The target was HesB, an Fe-S cluster assembly protein from Paenibacillus.

Target sequence: MKLEVTERAVACLQGEWGFEPGEFIRVYARYAGGGAEPYVLGIQKERPRGDGRQESTVAGGMTFFIEEGDMWFVQDKKVTIDATGPDIQFVLE

Starting binder sequence: SNRARLLKVLPFLLKSTKYVAQKIREEPDVDRQRRKLAYFVDTVREEVPEPFVQAYLDRLEDVLANAPPERFKEEAVRVLEEFIAEIQRQQ

Computed backbone of the complex, before any changes:
Amino acid sequence: MKLEVTERAVACLQGEWGFEPGEFIRVYARYAGGGAEPYVLGIQKERPRGDGRQESTVAGGMTFFIEEGDMWFVQDKKVTIDATGPDIQFVLE
Amino acid sequence: SNRARLLKVLPFLLKSTKYVAQKIREEPDVDRQRRKLAYFVDTVREEVPEPFVQAYLDRLEDVLANAPPERFKEEAVRVLEEFIAEIQRQQ
Repeated sequence: MKLEVTERAVACLQGEWGFEPGEFIRVYARYAGGGAEPYVLGIQKERPRGDGRQESTVAGGMTFFIEEGDMWFVQDKKVTIDATGPDIQFVLE
Repeated sequence: SNRARLLKVLPFLLKSTKYVAQKIREEPDVDRQRRKLAYFVDTVREEVPEPFVQAYLDRLEDVLANAPPERFKEEAVRVLEEFIAEIQRQQ
């Protein structure tokens, strides 16, 4: 599993969402309910608990991470956090 | 209950449950085993309200509360494997 963040995503998070350098951004598997997909990826500001294996990367001075407990959803895939306008997009490949 | 919705969720739940069982098997430190299980239970309890799932989560919480350290992995994995089997039967 590999985590990547585009410059568009950084610009979106800092410009539209008010995130700042030095912050920690958790990437997690979120239950979406009755939509077409039962699970999707989400992000939120949250410090890592530091008690398990995680994958992380730094972009725009912010640390993005996914904890072991969420890796079941993405496993061996590359996760790219991108943006279209004010909307964050996740690309799994 | 909405059976169709449950059937859409079950493959994901199966994947998640197998993953945590494997991660607990691989973990030599009981405190880390406990944290992995607790994370799984907390997450699934909020996401999957189906009664049989909640019943297995109750059993896993009993392991968290009552299993002695030297038997924690064995008890946790046993309940998780039973849960896996039930998820498979529901599919």

All structures and effects described here came from computation, and none was measured in an experiment.

The first candidate changed the binder's tyrosine 39 to arginine and glutamate 47 to glutamine. Predicted binding was far weaker than for the starting design, which served as the reference. Binder Tyr39 had hydrogen-bonded to target Arg26 and Asp70, and binder Glu47 to the target's own Tyr39. The candidate could not be placed reliably on the target, but an arginine near target Arg26 and Arg49 may have been repelled.

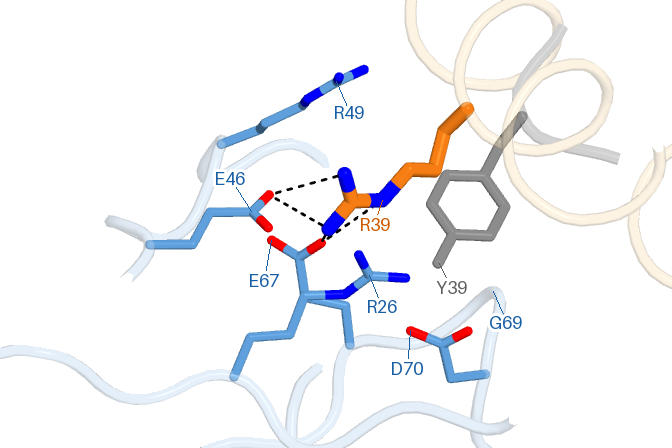
Tyrosine 39 to arginine near target Arg26, Arg49 and Asp70, with the old side chain gray, the new one orange and target residues blue. The close-ups each come from a single predicted structure, whose polar contacts are dashed; the text counts only contacts that most of the models share.

Changing tyrosine 19 to tryptophan and tyrosine 39 to asparagine was expected to hurt greatly. Binder Tyr19 had rested against target Glu68, Met71 and Trp72, and binder Tyr39 against target Arg49, Gly69 and Asp70. The new contacts were uncertain, though asparagine was perhaps too short to replace the ring.

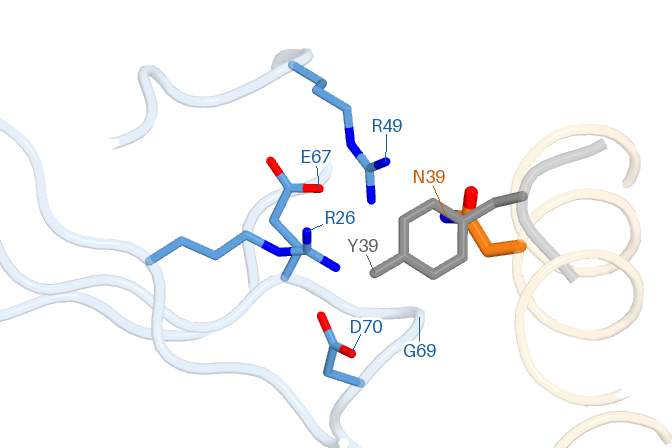
Tyrosine 39 to asparagine, beside target Arg26, Arg49 and Asp70.

With phenylalanine 12 to methionine and lysine 15 to threonine, predicted binding was much weaker. Binder Phe12 had nestled among target Pro38, Tyr39, Trp72 and Phe73, a cluster of rings suited to an aromatic partner, while binder Lys15 lay against target Trp72 and Gln75. No dependable arrangement emerged, and either edit could have been responsible.

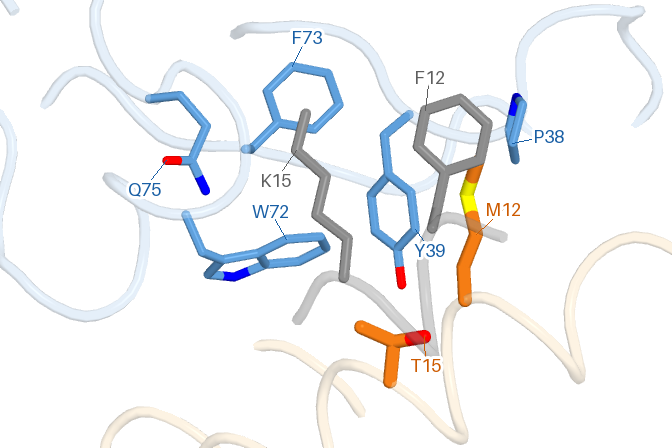
Phenylalanine 12 to methionine and lysine 15 to threonine, with target Pro38, Trp72, Phe73 and Gln75.

The next candidate combined tyrosine 19 to tryptophan with glutamate 47 to asparagine, and its predicted binding was far weaker. Its position on the target was unresolved. The shorter asparagine may have lost the glutamate's contacts with target Tyr31 and Tyr39, but its effect could not be separated from the tryptophan's.

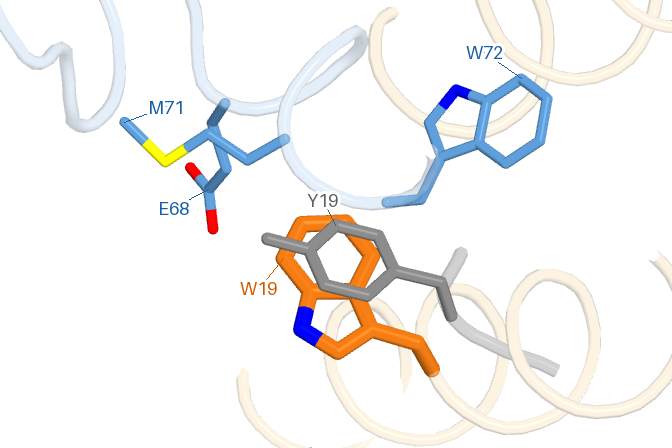
Tyrosine 19 to tryptophan, beside target Glu68, Met71 and Trp72.

Phenylalanine 12 to tryptophan and tyrosine 39 to tryptophan were together expected to hurt badly. Both binder positions stayed aromatic, yet no convincing complex formed. Ring size may have mattered, as may the tyrosine's hydrogen bonds to target Arg26 and Asp70.

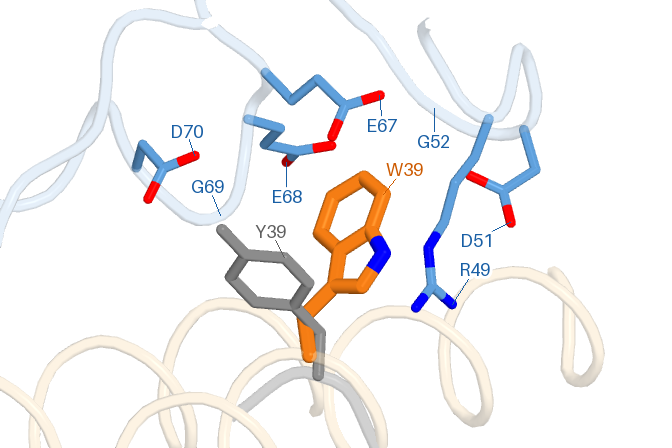
Tyrosine 39 to tryptophan, near target Arg49, Glu67 and Asp70.

Glutamate 26 to glutamine and arginine 35 to glutamate gave stronger predicted binding, and this candidate became the reference. Binder position 26 had no lasting target contact before or after. Binder Arg35 had leaned on target Asp51, whereas Glu35 put a like charge near it, and binder Tyr19 and Lys23 lost their packing against target Glu68. These contacts did not explain the gain.

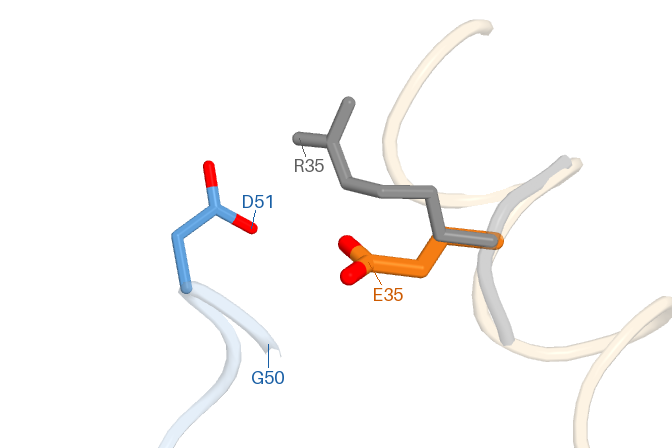
Arginine 35 to glutamate, beside target Gly50 and Asp51.

Changing serine 16 to phenylalanine and tyrosine 19 to isoleucine made predicted binding far weaker than in the new reference. Both original side chains had touched target Trp72. The candidate's placement was unreliable, but crowding at binder position 16 or loss of the ring at 19 could have disturbed that fit.

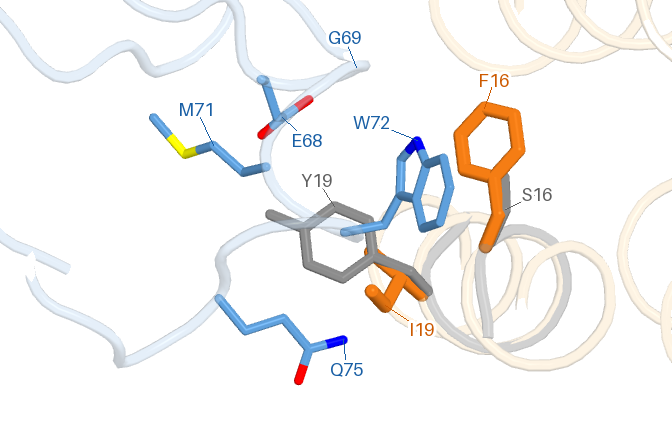
Serine 16 to phenylalanine and tyrosine 19 to isoleucine, overlaid on the reference pose near target Met71 and Trp72.

Valine 9 to threonine, paired with tyrosine 39 to glutamine, was expected to hurt severely. Binder Val9 had contacted target Tyr31, and binder Tyr39 had still hydrogen-bonded to target Arg26 and Asp70. With the new contacts unsettled, reduced nonpolar surface at both sites was only a possible cause.

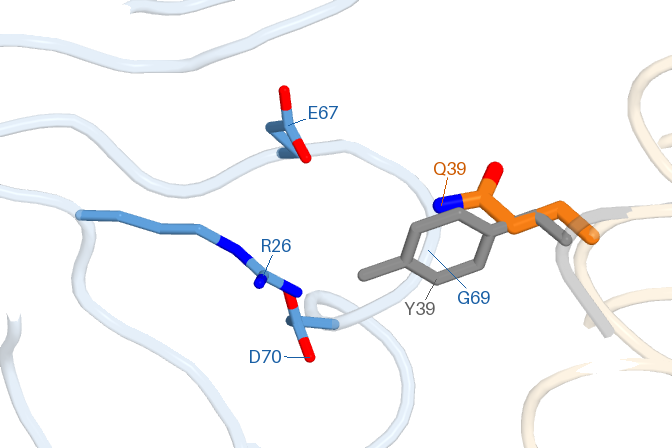
Tyrosine 39 to glutamine, near target Arg26, Gly69 and Asp70.

After valine 9 to isoleucine and valine 48 to phenylalanine, predicted binding was weaker. Binder Val9 had sat against target Tyr31, while Val48, in a binder loop, only grazed target Tyr39. Both edits added bulk that may have been hard to accommodate, and the binder found no clear position.

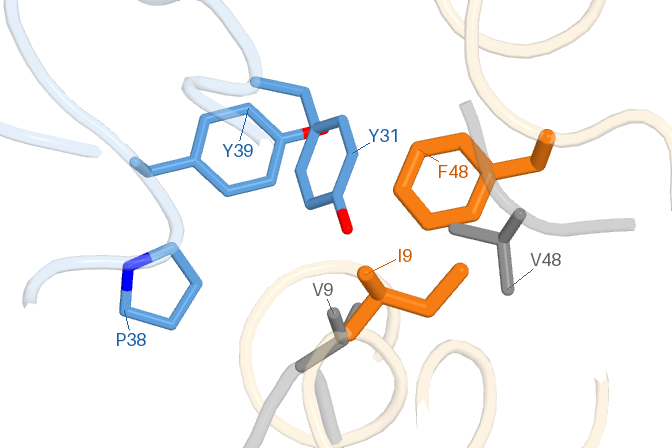
Valine 9 to isoleucine and valine 48 to phenylalanine, with target Tyr31, Pro38 and Tyr39.

Serine 16 to aspartate and lysine 23 to glutamine left predicted binding much weaker. Binder Ser16 had met target Trp72, and binder Lys23 had brushed target Glu68. The new geometry was uncertain, but both edits made this end of the helix more negative, which may have been unfavorable near that glutamate.

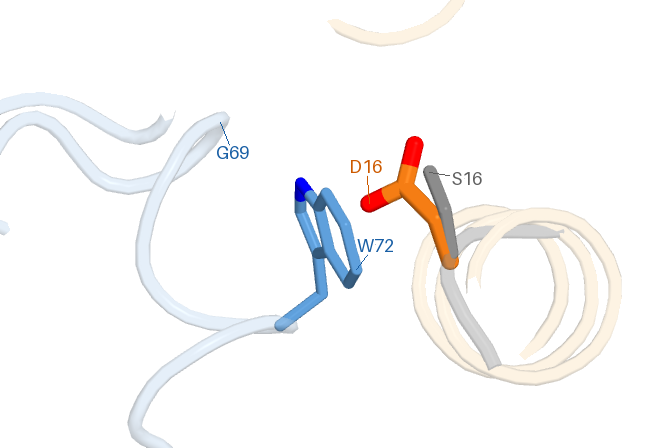
Serine 16 to aspartate, overlaid on the reference pose near target Gly69 and Trp72.

Editing arginine 5 to glutamate and phenylalanine 12 to leucine was expected to hurt greatly. Binder Arg5 had packed against and hydrogen-bonded to target Tyr31. Glutamate may not have reached as far, and leucine lacked a flat face for the target's ring cluster, although no reliable complex was available to confirm either idea.

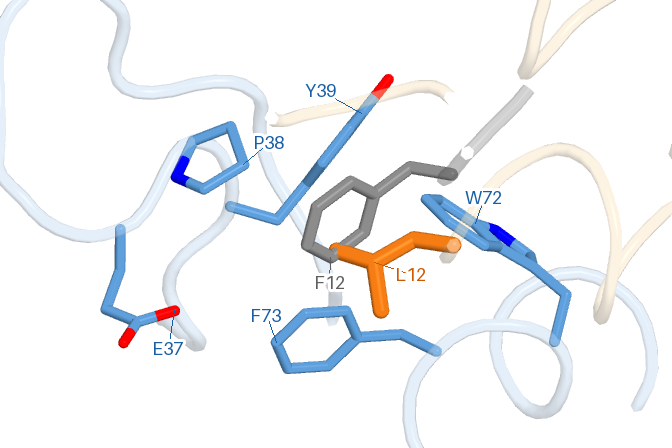
Phenylalanine 12 to leucine, among target Pro38, Tyr39, Trp72 and Phe73.

For lysine 15 to valine and tyrosine 19 to valine, predicted binding was far weaker. The two long side chains had together covered target Met71, Trp72 and Gln75. Valine is short and a poorer helix former, which might explain why the candidate had no well-defined fit.

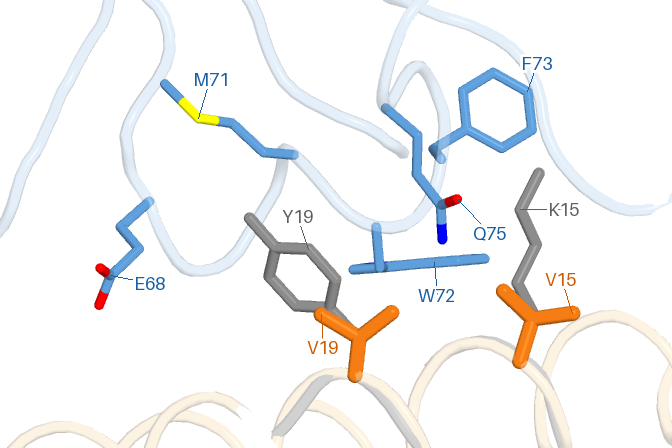
Lysine 15 to valine and tyrosine 19 to valine, overlaid on the reference pose near target Met71, Trp72 and Gln75.

Lysine 8 to methionine and leucine 10 to asparagine were expected to hurt badly. Binder Lys8 had scarcely reached target Pro38, and binder Leu10 had no consistent target contact, so the contacts explained little. The binding arrangement became uncertain, possibly because a polar residue at position 10 unsettled the binder's own fold.

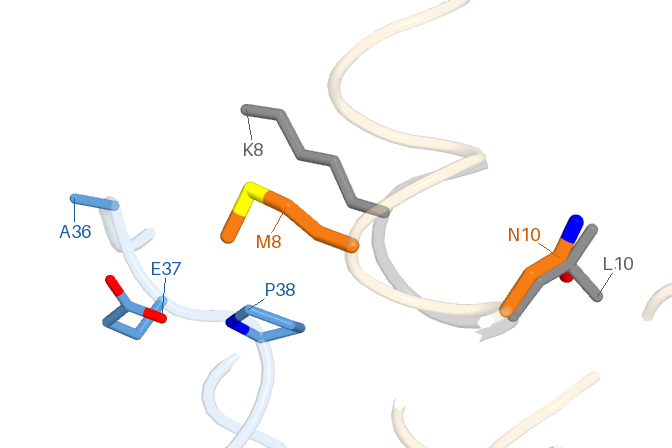
Lysine 8 to methionine and leucine 10 to asparagine, overlaid on the reference pose near target Glu37 and Pro38.

Combining phenylalanine 12 to tryptophan with serine 16 to aspartate made predicted binding much weaker. Both original residues had adjoined target Trp72. A larger ring and a new negative charge could each have disrupted that packing, but their contacts could not be established.

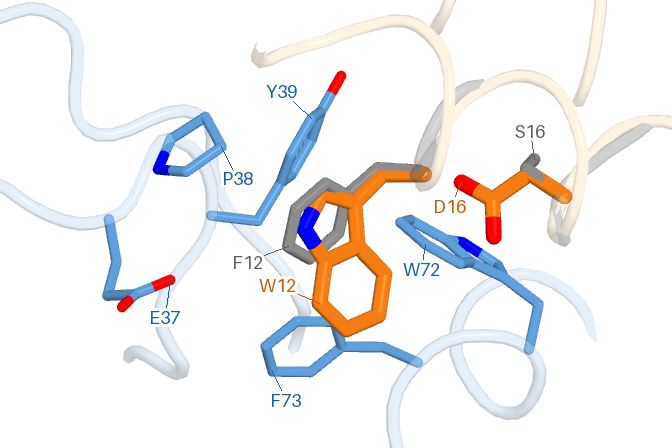
Phenylalanine 12 to tryptophan and serine 16 to aspartate, overlaid on the reference pose near target Pro38, Trp72 and Phe73.

Phenylalanine 12 to tryptophan was then paired with lysine 15 to glutamate, and predicted binding was far weaker. The glutamate shortened the side chain that had lain along target Trp72 and Gln75 and reversed its charge. Every candidate with binder Trp12 lacked a trustworthy placement, suggesting limited room there, though that edit was never tested alone.

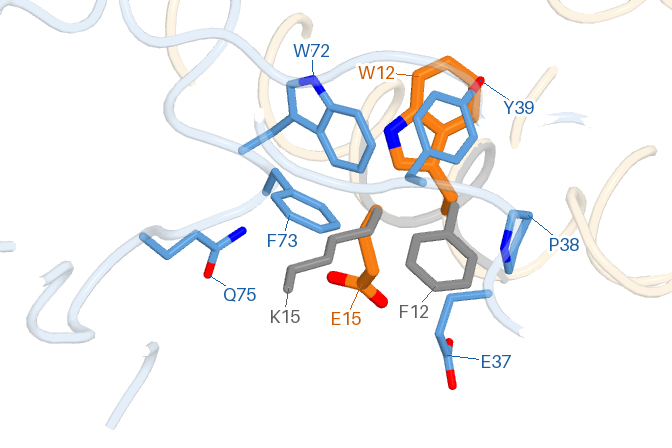
Phenylalanine 12 to tryptophan and lysine 15 to glutamate, overlaid on the reference pose near target Trp72, Phe73 and Gln75.

Tyrosine 19 to tryptophan and threonine 43 to arginine were expected to help greatly, and both entered the reference. Binder Trp19 kept the contacts with target Met71 and Trp72, reached Gln75 and hydrogen-bonded to the backbone of Glu68. Binder Thr43 had made no steady contact, but Arg43 formed a salt bridge with target Glu46 and lay against Arg26, despite the like charges of target Arg26 and Arg49.

Elsewhere, binder Lys15 gained a hydrogen bond to the target's Phe73 backbone, and binder Lys23 and Tyr39 gained packing with target Glu68 and Glu67, respectively. Binder Arg5 and Glu47 lost their hydrogen bonds to target tyrosines. Since Trp19 had also appeared in two candidates with far weaker predicted binding, its value could not be judged apart from the accompanying edit.

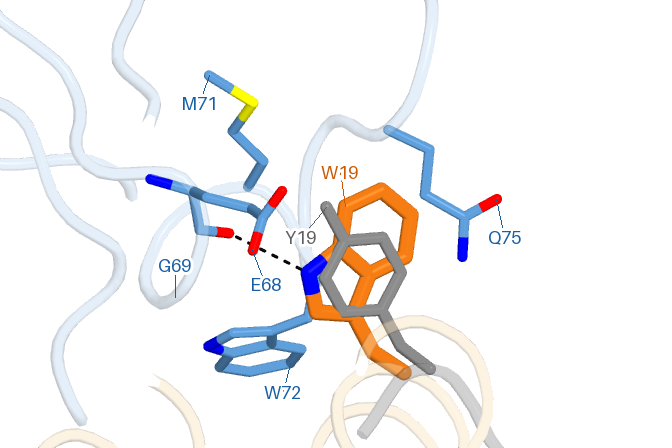
Tyrosine 19 to tryptophan, with target Glu68, Met71, Trp72 and Gln75.

With phenylalanine 12 to lysine and lysine 23 to tyrosine, predicted binding was far weaker than in this reference. Binder Phe12 had still occupied the target's ring cluster, and binder Lys23 had touched target Glu68. No credible complex resulted, plausibly because burying a charge among those rings was costly.

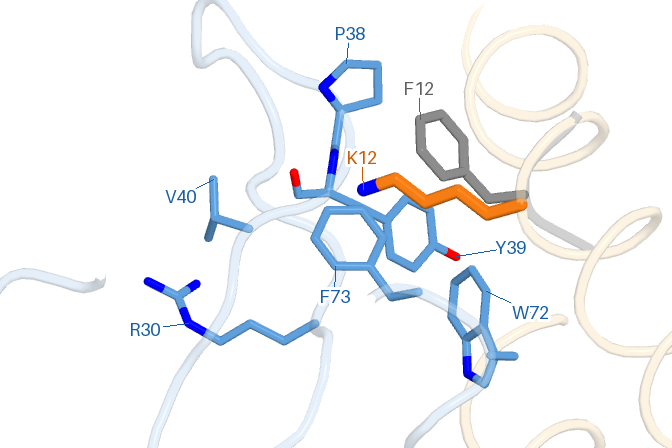
Phenylalanine 12 to lysine, overlaid on the reference pose among target Pro38, Tyr39, Trp72 and Phe73.

Lysine 8 to glutamate and serine 16 to arginine made predicted binding far stronger, and both were kept. Where binder Lys8 had only skimmed target Pro38, Glu8 packed against target Pro38 and Tyr31 and hydrogen-bonded to the latter. Binder Arg16 retained the serine's contact with target Trp72, and arginine generally pairs well with aromatic faces. Target Arg49 gained packing with binder Arg43 but lost a salt bridge to binder Asp42. Either edit, or both, could have supplied the gain.

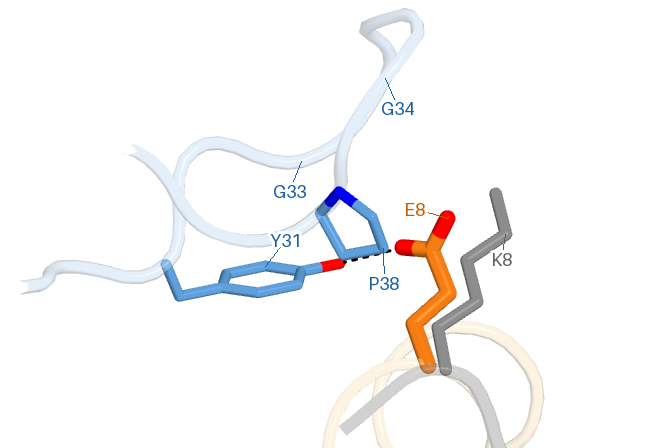
Lysine 8 to glutamate, beside target Tyr31 and Pro38.

This last candidate was the best overall, with far stronger predicted binding than the start. It carried Glu8, Arg16, Trp19, Gln26, Glu35 and Arg43.

Final binder sequence: SNRARLLEVLPFLLKRTKWVAQKIRQEPDVDRQREKLAYFVDRVREEVPEPFVQAYLDRLEDVLANAPPERFKEEAVRVLEEFIAEIQRQQ

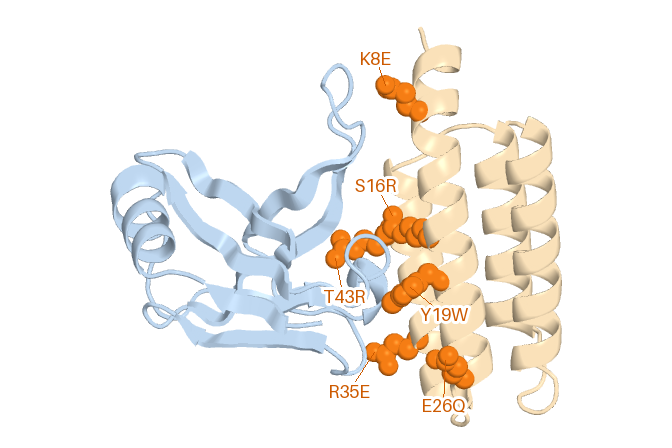
The whole final complex, with the target pale blue, the binder pale orange and side chains that differ from the start as orange spheres.

The predictions favored a first binder helix that surrounded target Trp72 with phenylalanine at position 12, long positive side chains at 15 and 16, and a large aromatic ring at 19. Earlier in that helix, they favored Arg5, a hydrogen-bond acceptor at 8 and a compact valine at 9 against target Tyr31. On the second binder helix, they favored Lys36 to pair with target Glu68, Tyr39 to hydrogen-bond to target Asp70, and Arg43 to reach target Glu46.

They disfavored replacing binder Phe12 or Tyr39, even with another aromatic residue, shortening the side chains at 15 or 19, and placing aspartate at 16. Because every candidate carried two edits, each of these single-position preferences remained an inference.